The target is a PsbP C-terminal domain-containing protein from a Candidatus Bathyarchaeota archaeon, possibly a single domain of it. The site is built mainly from β-strands, with contributions from loops and helices, and the binder is a nanobody.

Target sequence: MFETLKIHGIEIKYPEEWVIHPIIKLERLRGELGFSLNKQDATPKLILSWKPLDQSKRKYGSAEEQAEATIKIMQKDGSLKSLEVVTHEKIEINGHNAVLYNIKVTLYKPALIMIKPKFIVKTVKFAMLFCEESDRSITIYSETEESDEKKDLFKEILSSLICHQPKTLNI

Starting nanobody: EVQLVESGGGLVQAGGSLRLSCVASGIDLSLGGLAWYRQPPGNERDWVATISFIPIDYADSVKGRFTVSRDNAKNTLYLQMNSLEPEDTATYYCWDSYKDIWGQGTLVTVSS

Structure prediction before any mutation:
């Protein structure tokens, strides 16, 4: 069963059991919020993020270029042992060209008194698109541990994204 | 027991630089949803920057002058502040939004 989030002209469906929390203030041109299970696990299953399109376009000619730069930034993270792009594809969301990455990251853990494993492996999926109609760059991403895999849920949620409301007839 | 502790604040002249640190104890910092906020005297707490898996973002007023980074081995989040202006005077807080944990804050004063 899916619920629908509607915020500033963005719409997205999500499993009804998930809990939504803002990560930053939710404004029309800038926001970030997470979806998590209502358990004692605070790590979000999915994050929806948006920012002003002109900021992205100052640096990148396309959402694909922004996504490539994002991968590069992740690779410089000192906690990262390795990053593998499993798949990379161009898709269409709400009439917009988008990119979808499926990546596998291996992360160092801090050396606490606990022993093994020394690393954490996560599957990270993310999609990016530029929405000219709303002046926003929109990112959706999720991370799961290797053993916690739900088939096609990310793509199902992603395909439900509405990034802007169509302009109605002048009334 | 579980806490975030900011440090590195102080008095600096306009045009100067400071680096703030946020050290987590009792837990590991989350991989995403980390943020810096600041509260100018007599004002509301304002967002400064977020560091996540997906692109690091900055408030317009600090973009190009401030840089966030992290060192997982030290369980520490950093805010490098360059070209400081008097308007940057505030108490600076780090926030792990996934765990909903705030630090106690560190005061930065920028004099003309």
């Amino acid at each position: 069963m899916f619920e629908t989030l509607k915020i500033h002209g963005i719409e997205i469906k999500y499993p009804e059991e998930w809990v939504i929390h803002p990560i930053i203030k939710l404004e029309r041109l800038r926001g970030e919020l997470g979806f998590s299970l209502n358990k004692q696990d605070a790590t979000p299953k999915l994050i929806l993020s948006w920012k002003p399109l002109d900021q992205s376009k100052r640096k990148y000619g396309s959402a694909e270029e922004q996504a490539e730069a994002t991968i590069k930034i992740m690779q410089k993270d000192g906690s990262l042992k390795s990053l593998e792009v499993v798949t990379h594809e161009k898709i269409e969301i709400n009439g917009h060209n988008a990119v979808l990455y499926n990546i596998k990251v291996t992360l160092y853990k801090p050396a606490l008194i606990m022993i093994k494993p020394k690393f954490i492996v996560k599957t990270v999926k993310f999609a990016m698109l530029f929405c000219e109609e709303s002046d926003r760059s929109i990112t959706i991403y999720s991370e799961t541990e290797e053993s916690d895999e739900k088939k096609d849920l990310f793509k199902e949620i992603l395909s439900s994204l509405i990034c802007h409301q169509p302009k109605t007839l002048n009334i | 027991e579980v806490q975030l502790v900011e440090s590195g604040g102080g008095l600096v002249q306009a045009g100067g630089s400071l680096r703030l640190s946020c050290v987590a104890s009792g837990i590991d910092l989350s991989l995403g949803g980390l943020a810096w906020y600041r509260q100018p005297p007599g004002n509301e707490r304002d967002w400064v920057a977020t560091i996540s898996f997906i692109p690091i973002d900055y408030a317009d007023s600090v973009k190009g002058r401030f840089t966030v980074s992290r060192d997982n081995a030290k369980n520490t989040l950093y805010l490098q502040m360059n070209s400081l202006e008097p308007e940057d005077t505030a108490t600076y807080y780090c926030w792990d939004s996934y765990k909903d944990i705030w630090g106690q804050g560190t005061l930065v004063t920028v004099s003309s």

Numbering runs sequentially along each chain, without an antibody scheme. All structures and binding effects are model predictions, so experiments might show something different. Each candidate is made from the template, meaning the best design so far.

## Candidate 1: D28→T

Versus the starting design, D28→T is predicted to bind better. In CDR1, the aspartate rests against target P110, whereas threonine only grazes it, so the contacts do not explain the gain. T28 enters the template.

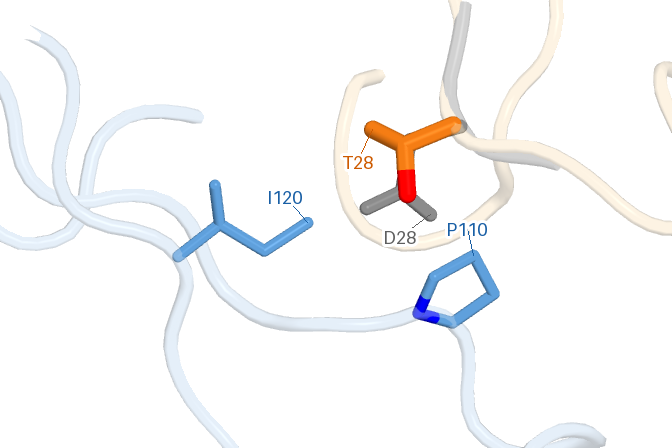
D28→T near target P110 and I120, with the old binder laid onto the new pose, the old side chain gray, the new one orange and target residues blue. In every panel, a dashed line is a polar contact in that particular model; the discussion ignores those that don't recur across predictions.

## Candidate 2: P55→Q

With P55→Q, the nanobody is expected to bind the target more readily. This CDR2 position trades packing against target T70 for a hydrogen bond to target S49, while binder F53 and I54 gain contacts with target L107 and M74, respectively. Glutamine probably helps by reaching a polar partner that proline cannot use. Q55 is kept.

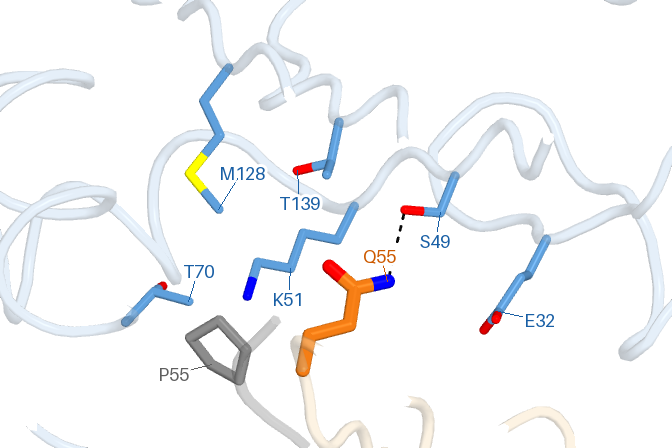
P55→Q among target S49, T70, M128 and T139.

## Candidate 3: Y98→F

Adding Y98→F should make binding tighter. The CDR3 tyrosine lies along target A42, T43, P44 and I47, with a backbone hydrogen bond to A42. Phenylalanine keeps P44 and I47 but settles against target strand residues H21, G34, F35 and S36. Losing the hydroxyl may let the ring occupy a spot where a polar group is costly to bury. F98 is carried forward.

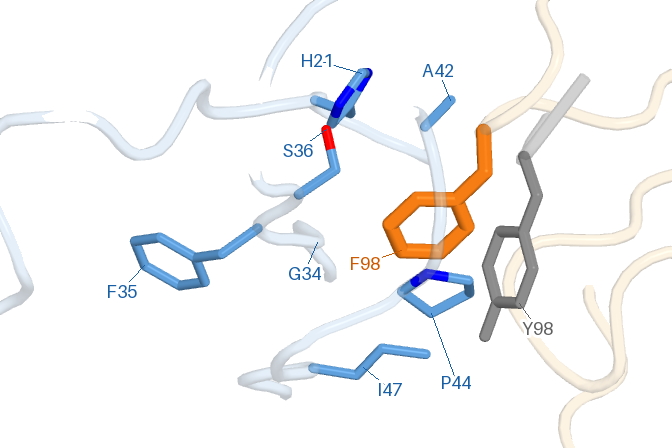
Y98→F with target H21, G34, F35, S36, A42, P44 and I47.

## Candidate 4: D57→W

Engineered into the template, D57→W greatly loosens predicted binding. The CDR2 aspartate forms a salt bridge with target R30. Tryptophan spreads over target I24, R30, E32 and K51 and hydrogen-bonds to E32, but the extra surface apparently cannot repay the lost charge pair and rearranged neighbouring contacts. D57 stays.

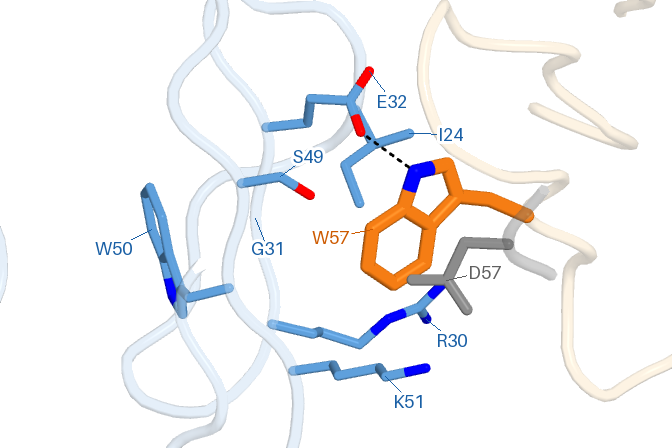
D57→W beside target I24, R30, E32 and K51.

## Candidate 5: F53→V

Compared with the template, F53→V binds far worse in the model. The CDR2 phenylalanine sits in a hydrophobic patch formed by target M74, L80, V105, L107 and V124. Valine reaches only target M74 and Y141, and is probably too short to fill the patch. F53 is retained.

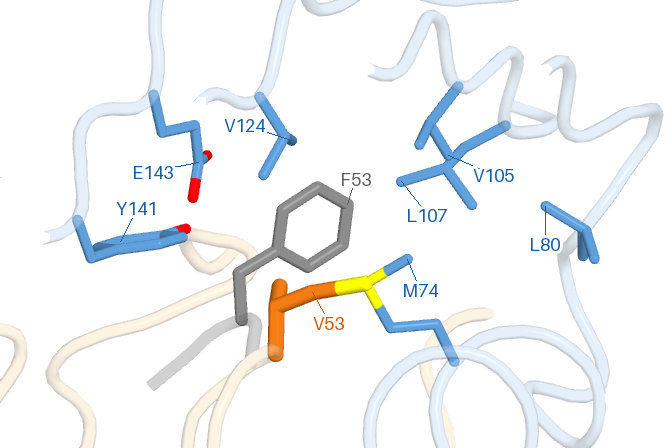
F53→V among target M74, L80, V105, L107, V124 and Y141.

## Candidate 6: T50→G

Carrying T50→G, the nanobody is predicted to bind much less readily. The CDR2 threonine touches target I23 and hydrogen-bonds to target E32. Glycine holds no steady contact and the pose shifts, suggesting that this small side chain helps seat the nanobody. The template keeps T50.

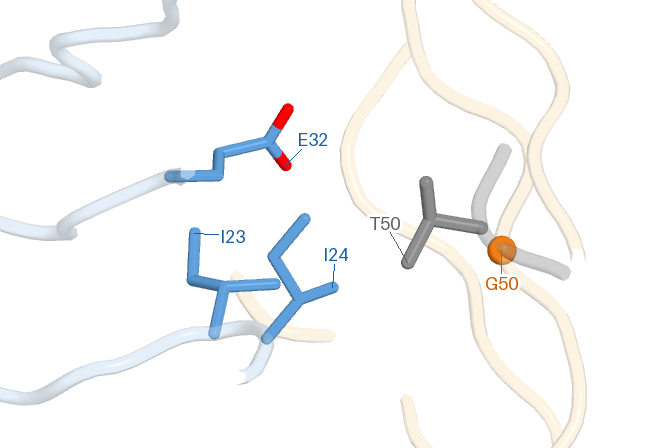
T50→G near target I23, I24 and E32.

## Candidate 7: F98→S

Introducing F98→S should make binding much weaker. The ring's broad contact with the target strands gives way to contact with target A42 alone, and binder D60 loses its salt bridge to target R30. A small polar residue seems unable to replace that packing, and F98 remains.

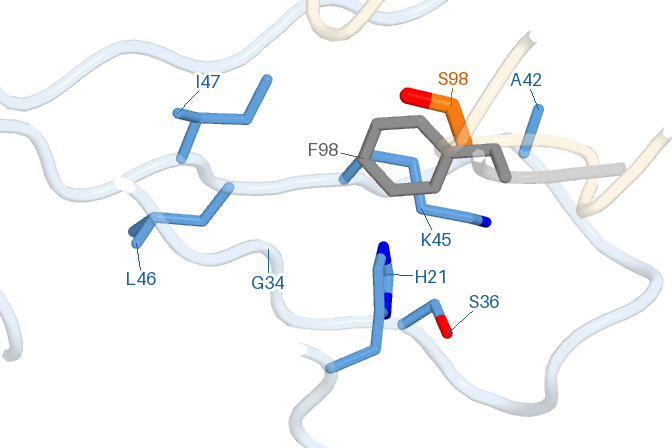
F98→S with target H21, G34, S36, A42 and I47.

## Candidate 8: G33→H

Built into the template, G33→H roughly preserves predicted binding. The CDR1 glycine only brushes target I23 and I47; histidine packs against both and hydrogen-bonds to target E32. Binder T50 loses its own bond to E32, among other changes, so gains and losses may cancel. The substitution is not taken up.

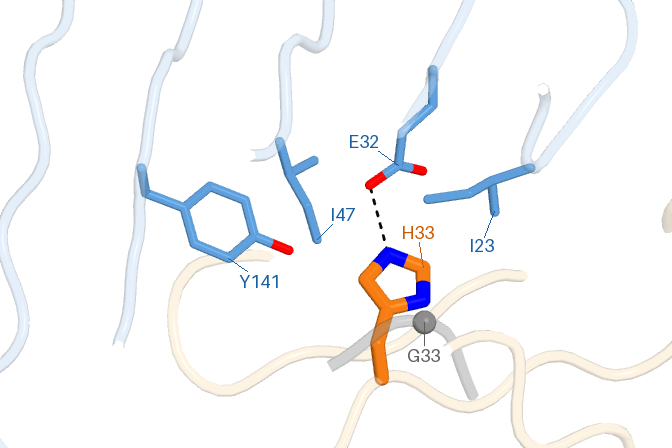
G33→H beside target I23, E32, I47 and Y141.

## Candidate 9: D57→Y

Versus the template, D57→Y is computed to bind far worse. Tyrosine lies against target I24 and R30 and hydrogen-bonds to target E32 and S49, but the salt bridge disappears and the pose moves. As with tryptophan, aromatic bulk looks a poor exchange for a compact negative charge. D57 stays.

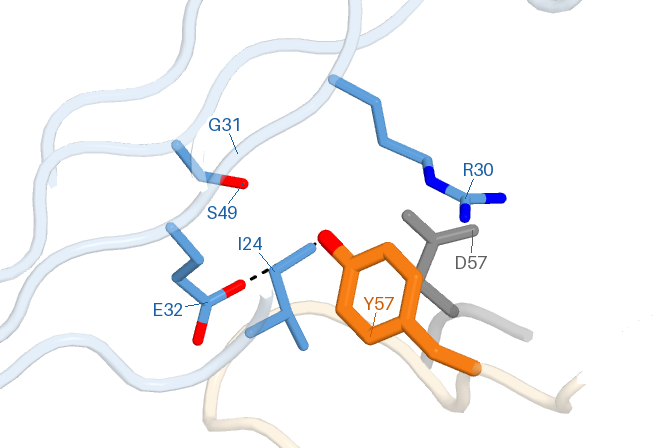
D57→Y near target I24, R30, E32 and S49.

## Candidate 10: G33→N

With G33→N, the nanobody is expected to bind much less readily. Where glycine makes little contact, asparagine touches target I23 and hydrogen-bonds to target E32 and Y141. Binder T50 loses its bond to E32, but that also happens with the tolerated histidine, so the contacts leave this large penalty unexplained. G33 is retained.

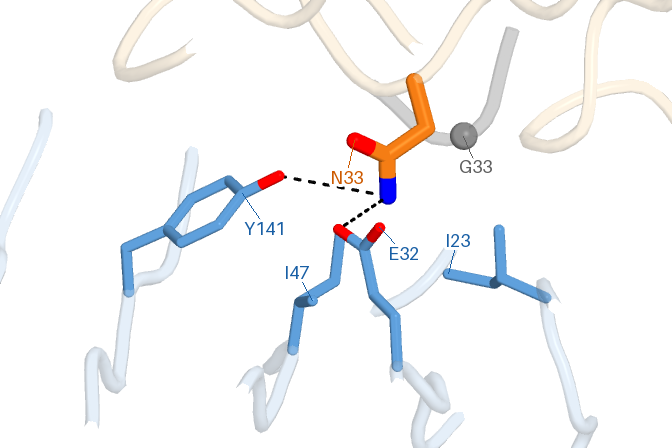
G33→N with target I23, E32, I47 and Y141.

## Candidate 11: F98→R

Adding F98→R should make binding far weaker. The model cannot place this variant reliably, so there are no new contacts to interpret. A flexible, charged side chain plausibly suits the ring's seat beside target P44 and I47 poorly. The template is unchanged.

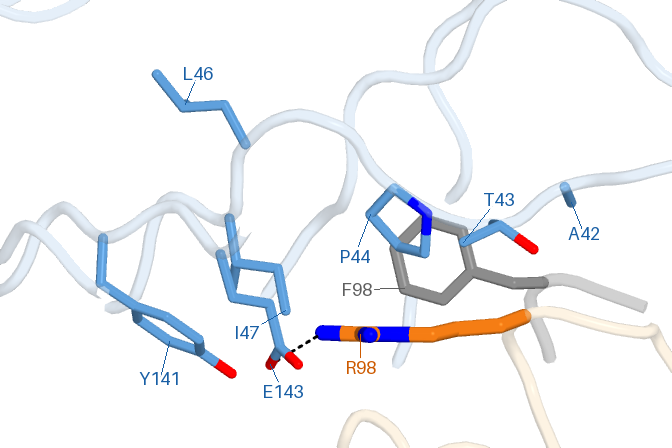
F98→R shown with target A42, P44, I47 and Y141.

## Candidate 12: L31→T

Engineered into the template, L31→T tightens predicted binding. The CDR1 leucine leans on target L107, K122 and E143, whereas threonine hydrogen-bonds to E143. A hydroxyl is probably a better neighbour for that carboxylate. Hydrogen bonds also appear between binder Q55 and target T139 and, through the backbone, between binder S97 and target H21. T31 joins the template.

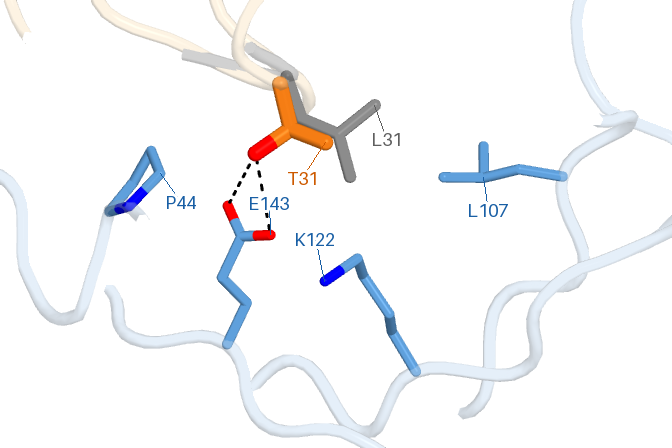
L31→T among target P44, L107, K122 and E143.

## Candidate 13: F98→Y

Against the updated template, the reversion F98→Y is predicted to bind far worse. Tyrosine regains the backbone bond to target A42 but leaves target H21, G34, F35 and S36, and binder T50 and Q55 lose hydrogen bonds. This supports the idea that the hydroxyl keeps the ring out of its better seat. F98 stays.

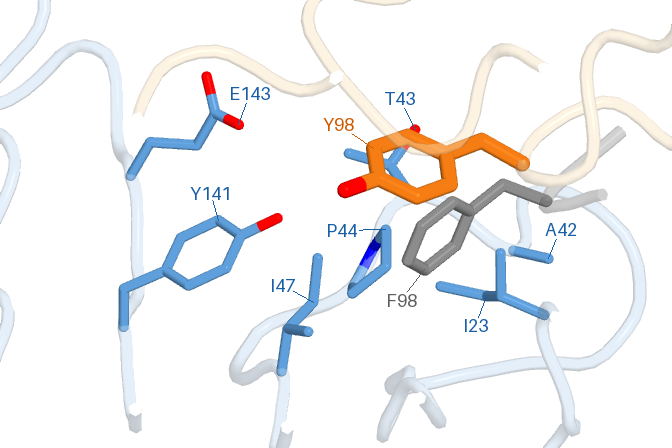
F98→Y beside target A42, T43, P44 and I47.

## Candidate 14: S52→N

Carrying S52→N, the nanobody is expected to bind about as before. The CDR2 serine touches target Y141; asparagine keeps that contact, adds target I47 and hydrogen-bonds to target E32. Since binder T50 gives up its bond to E32, this looks like an exchange of partners. The template keeps S52.

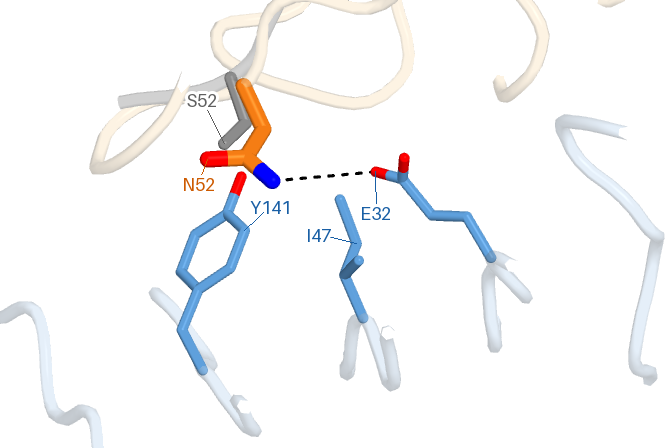
S52→N near target E32, I47 and Y141.

## Candidate 15: S30→L

Introducing S30→L should weaken binding greatly. The CDR1 serine rests on target P44, while leucine merely skims target Y141 and E143 in a shifted pose. Binder T31 and Y37 lose their hydrogen bonds to the target, suggesting that the larger residue unsettles the wider interface. S30 remains.

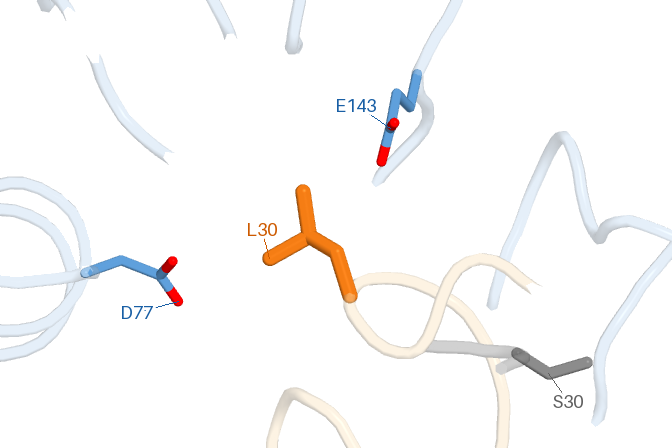
S30→L with target D77 and E143, the old binder laid onto the new pose.

## Candidate 16: G32→Y

Built into the template, G32→Y sharply loosens modelled binding. Tyrosine presses on target P44, I47 and Y141, which the CDR1 glycine hardly reaches. However, binder S52 loses contact with Y141, and binder T50 and Q55 lose their bonds to target E32 and T139. The ring may crowd CDR2 out of position. G32 is kept.

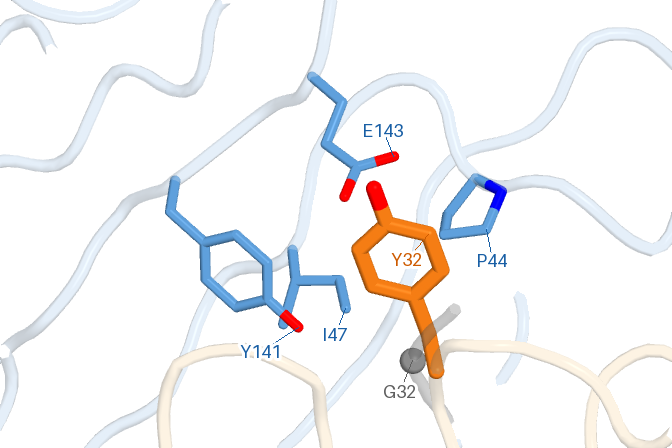
G32→Y among target P44, I47, Y141 and E143.

## Candidate 17: F53→T

Versus the template, F53→T is predicted to bind far worse. Threonine keeps contact with target Y141 and hydrogen-bonds to target E143, but gives up target L80, L107 and V124. As with valine, the likely cost is an underfilled hydrophobic patch. F53 stays.

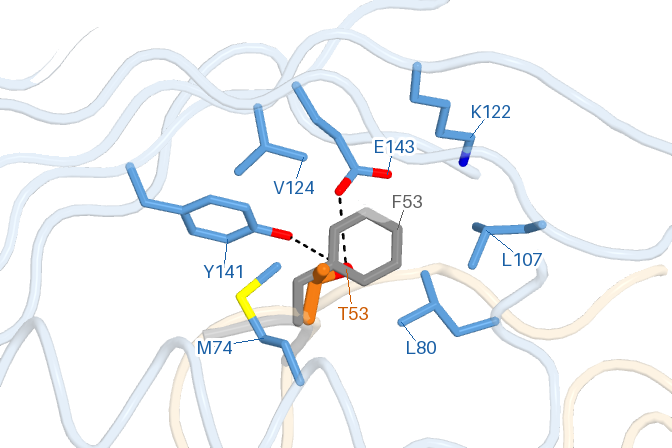
F53→T with target L80, L107, V124, Y141 and E143.

## The resulting design

The best design is candidate 12, which carries D28→T + L31→T + P55→Q + Y98→F and is predicted to bind far better than the starting nanobody, with a confidently modelled interface.

Final sequence: EVQLVESGGGLVQAGGSLRLSCVASGITLSTGGLAWYRQPPGNERDWVATISFIQIDYADSVKGRFTVSRDNAKNTLYLQMNSLEPEDTATYYCWDSFKDIWGQGTLVTVSS

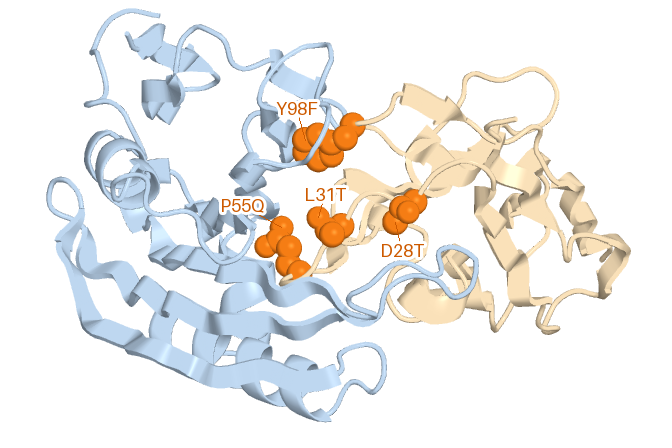
The final complex, with the target pale blue, the binder pale orange and the side chains that differ from the start as orange spheres.

## What this target wants

The predictions favor two phenylalanine anchors on the binder: F53 against target L80, L107, V124 and Y141, and F98 against target H21, G34 to S36, P44 and I47. Smaller residues fare badly at both, as do arginine and even tyrosine at 98.

Around the anchors, they favor well-placed polar groups: binder T31 with target E143, binder T50 with target E32, binder Q55 with target S49 and T139, and the negative charge of binder D57 with target R30. Threonine is also preferred to aspartate at binder position 28, for no clear structural reason.

They argue against aromatics at binder position 57 and added bulk at 30 and 32. At 33, histidine is tolerated but asparagine is not, and neither beats glycine. Extra contacts alone are a poor guide, since several candidates gain them while displacing existing ones and are predicted to bind no better, or much worse.